# A nanobody against a Fusobacterium PRD domain-containing protein

Target sequence: MKELLKDVQTRLKMSDEEFDMYLPDAEHTTKILKEEKIEFLPDFKLVFYAHMISLAKRLKEDIALDCGDDCPEDEVEREAIEVSEKIIIPLAEKYKRDLNRMEIVLAAIQLQLAMEMQKEN

Starting nanobody, numbered sequentially: QVQLQESGGGLVQAGGSLRLSCAASGGTISDYDMGWFRQAPGKEREFVAASDRRLGLRYYADSVRGRFTISRDNAKNTVYLEMNSLKPEDTAVYYCAAGQSEDDVDIPPEDWDFWGQGTQVTVSS

All structures and binding effects here are computed estimates that only experiments could confirm.

## CDR3 and the target's basic residues

L55Q+E102N is predicted to impair binding severely. In the starting design, binder L55 in CDR2 grazes target L106, while E102 in CDR3 forms a salt bridge with target R11. Neutral asparagine cannot preserve that charge pair, but the variant has no reliable modelled position on the target, so the cause remains uncertain.

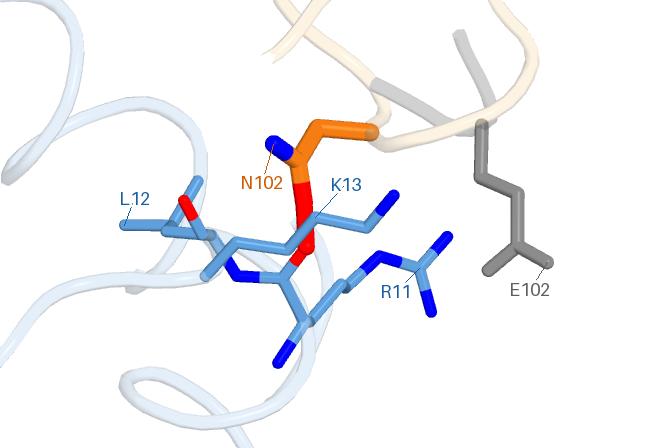
E102N near target R11, L12 and K13, with the old side chain gray, the new one orange and target residues blue. These views use one predicted model apiece and draw its polar contacts as dashes; some don't hold up in repeat predictions, and the text doesn't count them.

With V105P+P108D, computed binding goes up. Binder P108 only brushed target K57, whereas D108 forms a salt bridge with it, despite lying near the like charge of target E18. Position 105 makes no lasting contact before or after. Binder D106 and I107 also gain contacts with target K57, and D103 with target L12, suggesting that the loop settles differently. Either substitution could contribute, and both enter the working design.

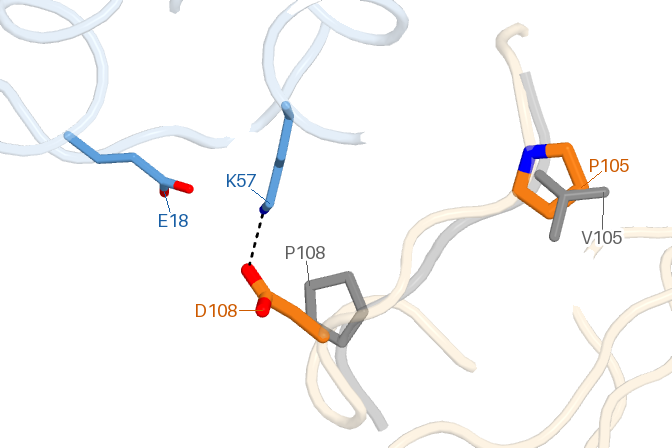
P108D and V105P, shown with target E18 and K57.

## CDR2 and the target strand

L55P+Y59V ranks far worse than the working design and is not kept. Binder Y59 normally rests against target R58 and the strand residues I63 and L65. Valine is probably too short to cover that surface, and proline at 55 may distort CDR2, although the model cannot place this variant with confidence.

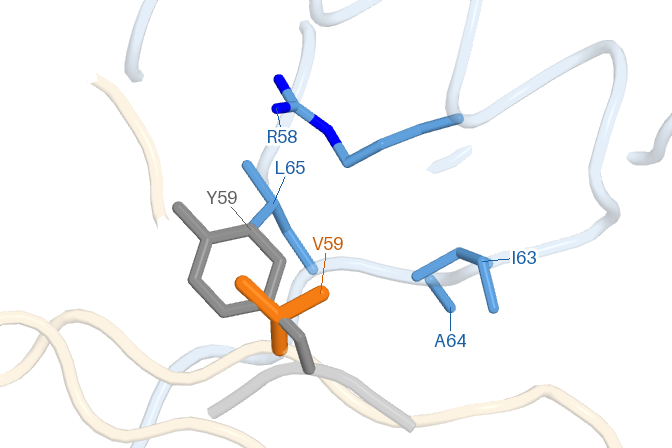
Y59V beside target R58, I63, A64 and L65.

G56D+L57R is computed to be strongly unfavorable, again without a dependable bound structure. In the working design, binder G56 lightly touches target G68, and L57 lies among target L65, C67, M102 and L106. Arginine would bring a charge into this nonpolar patch, while aspartate would add bulk and restrict a flexible backbone. Either could explain the loss.

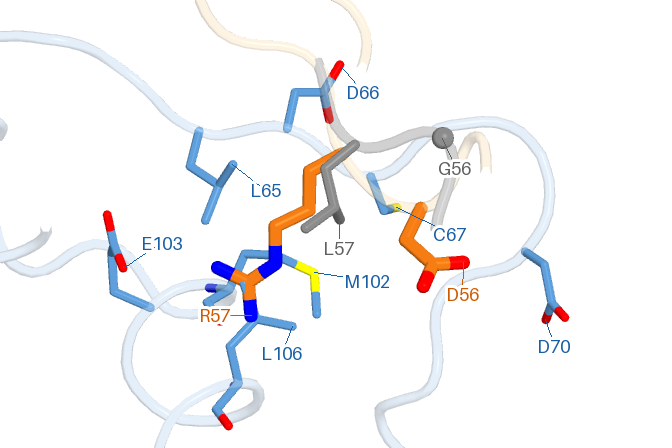
L57R and G56D laid onto the earlier design's pose, near target L65, C67, M102 and L106.

## Charge pairs and packing in both loops

Computed binding goes down sharply with D104R+D108F. Binder D104 hydrogen-bonds to target H51, sits against target S54 and pairs with target R58, while binder D108 pairs with target K57. No trustworthy complex emerges, but the chemistry suggests why: the variant removes both acids and brings a positive charge to an already positive surface.

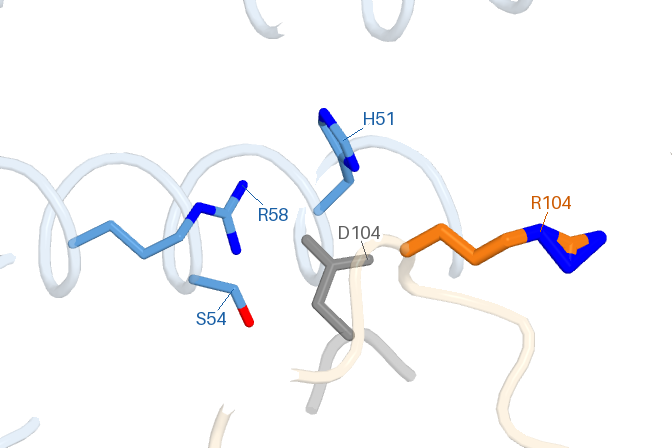
D104R with target H51, S54 and R58.

R58Q+Y59F is predicted to destabilize the complex greatly. Binder Q58 retains the backbone hydrogen bond to target D66, but loses arginine's salt bridge to that residue and its hydrogen bond to the target C67 backbone. Binder F59 still meets target R58, I63 and L65. The visible losses point to position 58, though the missing tyrosine hydroxyl may also matter.

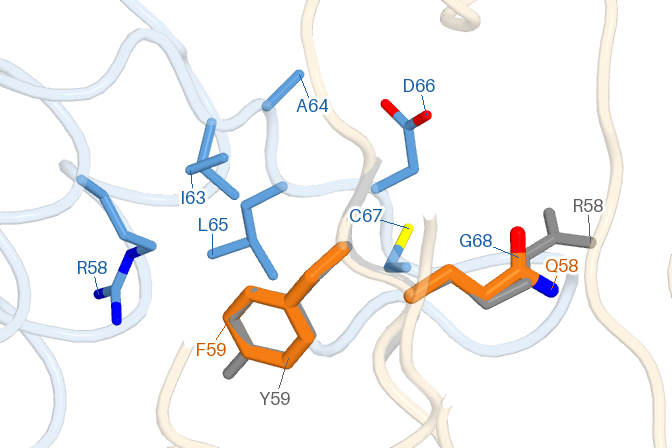
R58Q and Y59F along target R58 and I63 through G68.

E102D+I107L leaves predicted binding about the same, so the working design stands. The shorter binder D102 hardly reaches target R11, while L107 keeps isoleucine's contacts with target K57, E61 and I63. In the framework, binder D62 loses its backbone hydrogen bond to target D62, and binder R65 gains a hydrogen bond and a salt bridge to that target residue. These changes may offset one another, so the salt bridge at 102 appears dispensable in this setting.

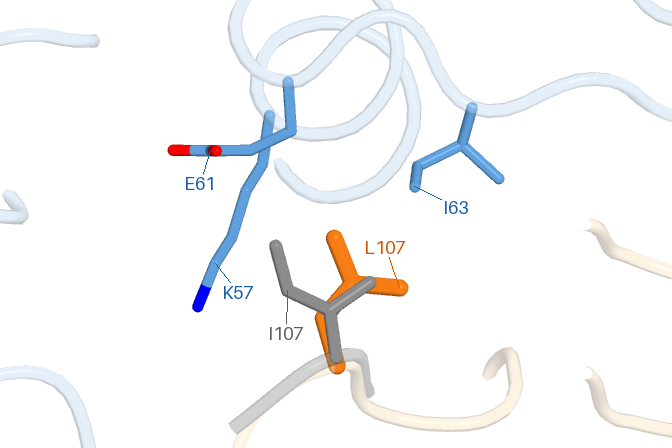
I107L among target K57, E61 and I63.

Y59F+E102L ranks much worse. Binder L102 trades the salt bridge for packing against target R11, L46 and A50. Binder F59 now holds only target L65, losing target R58 and I63. Since phenylalanine kept those contacts alongside R58Q, their loss may reflect a shift in the whole interface.

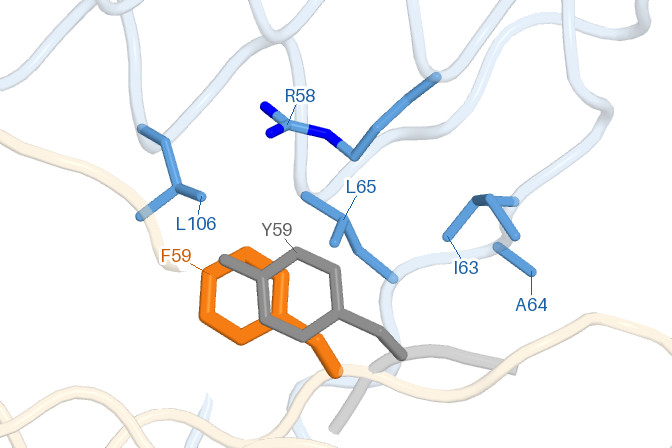
Y59F with target R58, I63, A64, L65 and L106.

E102I+D103E is computed to be unfavorable. Binder I102 rests against target R11, L46 and A50, while the longer E103 leaves target R11 and L12 for V47 and H51. Binder D111 gains contact with target K13. Neither substituted position now forms a salt bridge with target R11, and the new packing apparently does not compensate.

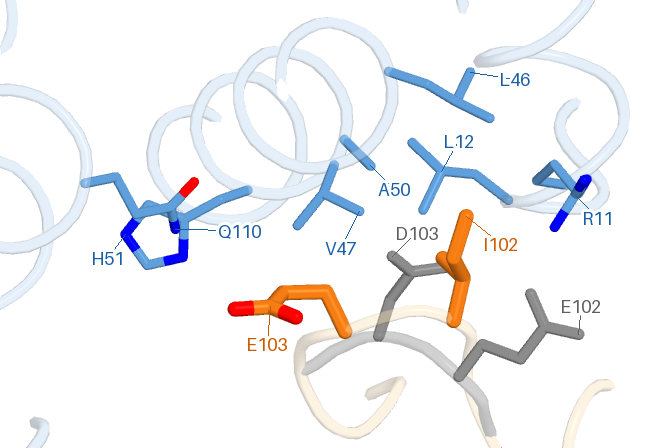
D103E and E102I near target R11, L12, L46, V47, A50 and H51.

Y59Q+D104Q sends computed binding steeply down, leaving no credible bound arrangement to inspect. Glutamine lacks both the broad ring that binder Y59 lays against target I63 and L65 and the charge that D104 offers target R58. Being able to form hydrogen bonds is probably not enough to fill both roles.

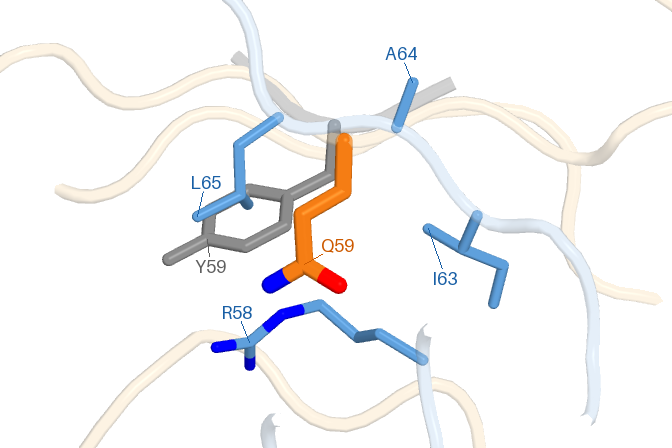
Y59Q next to target R58, I63, A64 and L65.

A large drop in predicted binding follows D104I+I107W, whose placement is also unresolved. Isoleucine at binder 104 can supply neither the hydrogen bond to target H51 nor the salt bridge to target R58. Tryptophan may also crowd the space that binder I107 occupies beside target K57, E61 and I63.

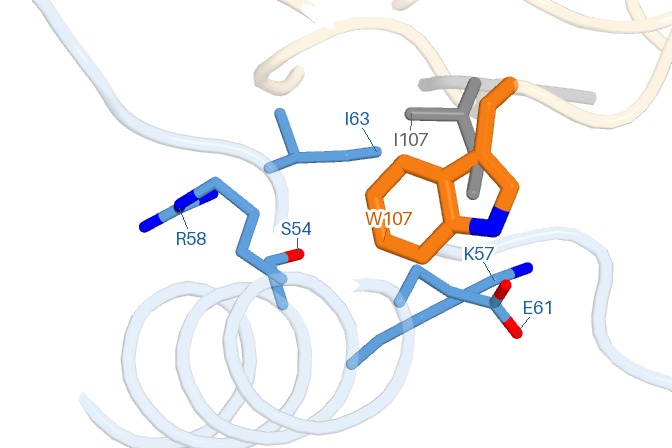
I107W with target S54, K57, R58, E61 and I63.

L55M+I107S ranks about level with the working design and is not adopted. Binder M55 makes fuller contact with target L106 than leucine did. Binder S107 gives up isoleucine's packing but hydrogen-bonds to target E61. Position 107 therefore seems able to accept a small polar residue, at least in combination with M55.

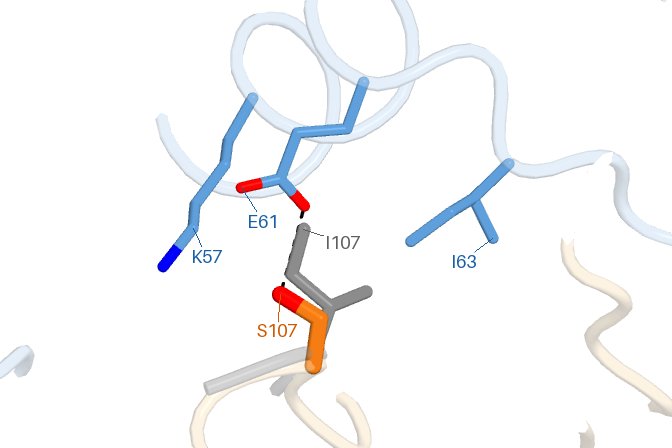
I107S beside target K57, E61 and I63.

## The flanks of CDR3

D106A+D111N is predicted to improve binding. Binder A106 loses aspartate's salt bridge to target K57 and makes no persistent contact. Binder N111 settles against target K13, where D111 only skimmed target L12 and K13, and binder I107 gains contact with target R58. With binder D108 available to pair with target K57, D106 may have been redundant, and removing charges could ease repulsion within this very acidic loop. Their separate effects are unknown, and both substitutions join the working design.

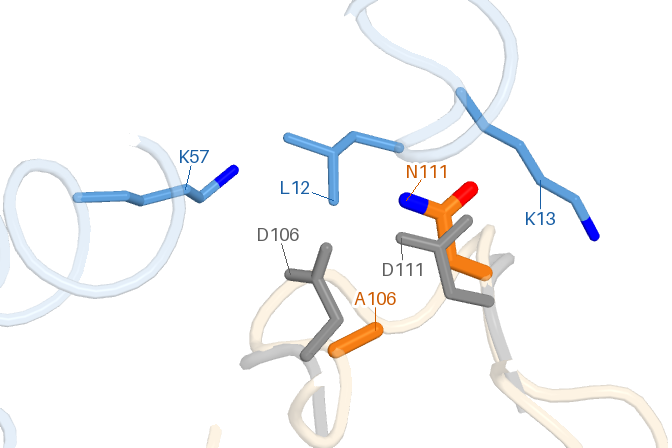
D111N and D106A, shown with target L12, K13 and K57.

With Q100K+E102I, computed binding goes down. Binder position 100 has no stable target contact as either residue. Binder I102 exchanges its salt bridge for packing against target R11, L46, V47 and A50. The unchanged binder D103 also loses its salt bridge to target R11, instead touching target V47 and hydrogen-bonding to target H51 and Q110. As with E102I+D103E, leaving R11 without these acidic partners is a plausible cause.

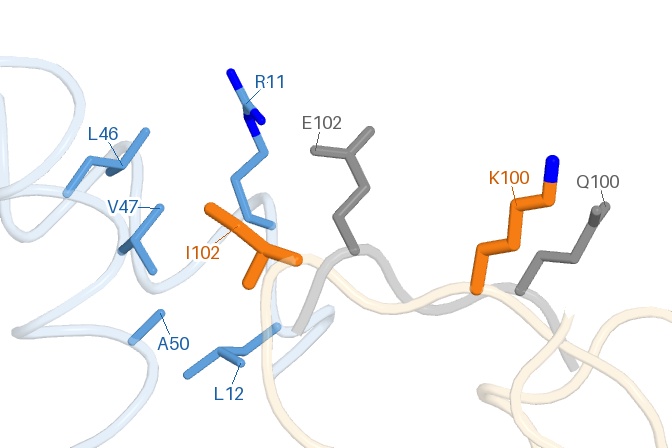
E102I and Q100K with target R11, L12, L46, V47 and A50.

## CDR2 beside target D66

R58W+Y59Q is predicted to destabilize the complex severely. Tryptophan cannot reproduce the salt bridge from binder R58 to target D66, and glutamine removes the ring that covers target I63 and L65. With no convincing docked structure, these explanations rest on the old contacts alone.

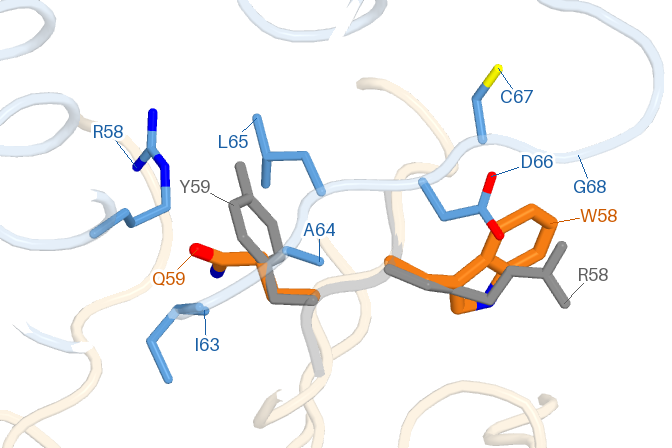
R58W and Y59Q along target R58 and I63 through G68.

R58V+I107F ranks far worse. Binder V58 keeps the backbone hydrogen bond and touches target D66 and G68, but forms no salt bridge. Binder F107 stays against target R58 and I63 while losing target K57, and binder N111 parts from target K13. The lost charge pair, the bulkier ring or both may be responsible.

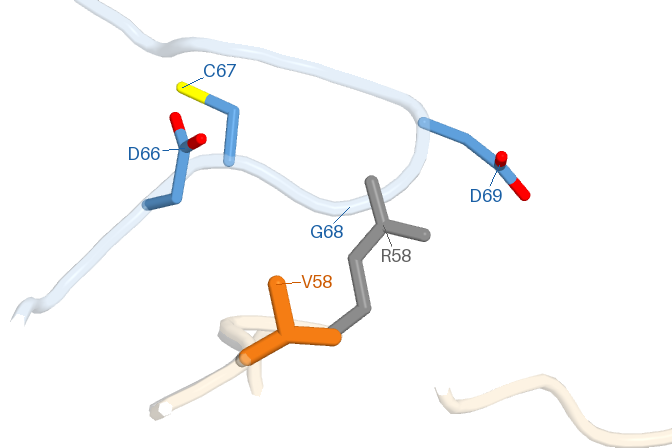
R58V near target D66, C67, G68 and D69.

R58F+Y59F is computed to be unfavorable. Binder F58 preserves the backbone hydrogen bond and lies against target C67 and G68, while F59 keeps target R58 and L65 but loses I63. Binder R65 now supplies a salt bridge to target D66 in place of binder R58, which may soften the loss without repairing it.

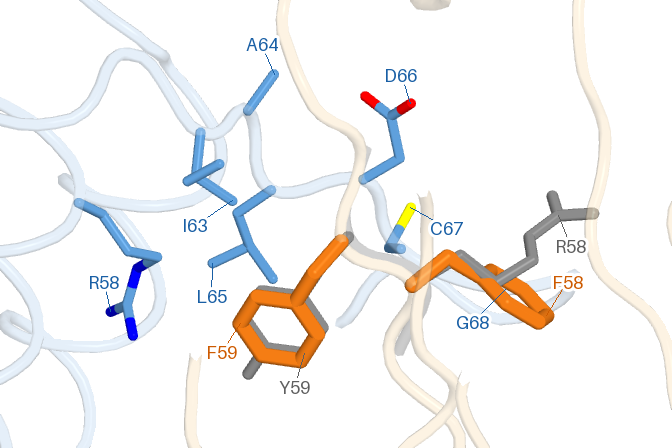
R58F and Y59F beside target R58 and I63 through G68.

## The interface as a whole

The best design carries V105P+D106A+P108D+D111N and ranks better than the start, with a confidently predicted interface.

Final sequence: QVQLQESGGGLVQAGGSLRLSCAASGGTISDYDMGWFRQAPGKEREFVAASDRRLGLRYYADSVRGRFTISRDNAKNTVYLEMNSLKPEDTAVYYCAAGQSEDDPAIDPENWDFWGQGTQVTVSS

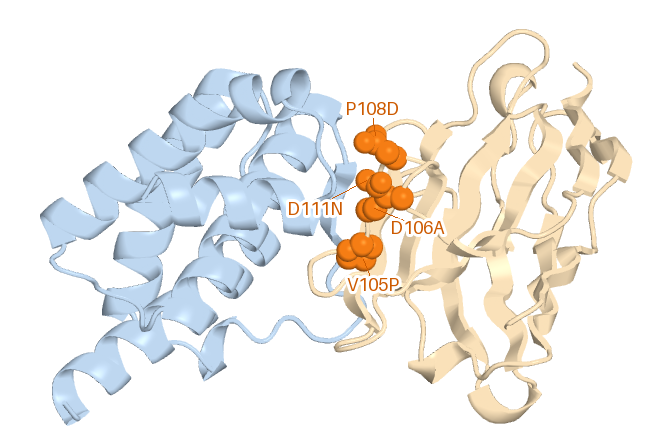
The final complex, with the target pale blue, the binder pale orange and side chains that differ from the start as orange spheres.

Along the target strand, the predictions favor keeping the backbone hydrogen bonds from binder R58, Y60 and D62 to target D66, A64 and D62, respectively. They favor a nonpolar residue at binder 57 for target L65 and L106, arginine at 58 for target D66, and tyrosine at 59 over target I63 and L65. Every variant replacing one of these three side chains ranks worse, though each carries a second substitution.

Against the target helices, the predictions favor well-placed acids: binder E102 and D103 for target R11, D104 for target H51 and R58, and D108 for target K57. Additional negative charge is not always useful, since the combination of neutral A106 and N111 is preferred. Binder 107 appears to tolerate isoleucine, leucine or, alongside M55, serine.

The changes to avoid, as far as these paired substitutions can show, are hydrophobic residues at binder 102, aromatic bulk at 107, loss of the charge at 58 or 104, and added charge at 56 and 57 beside the target's nonpolar patch.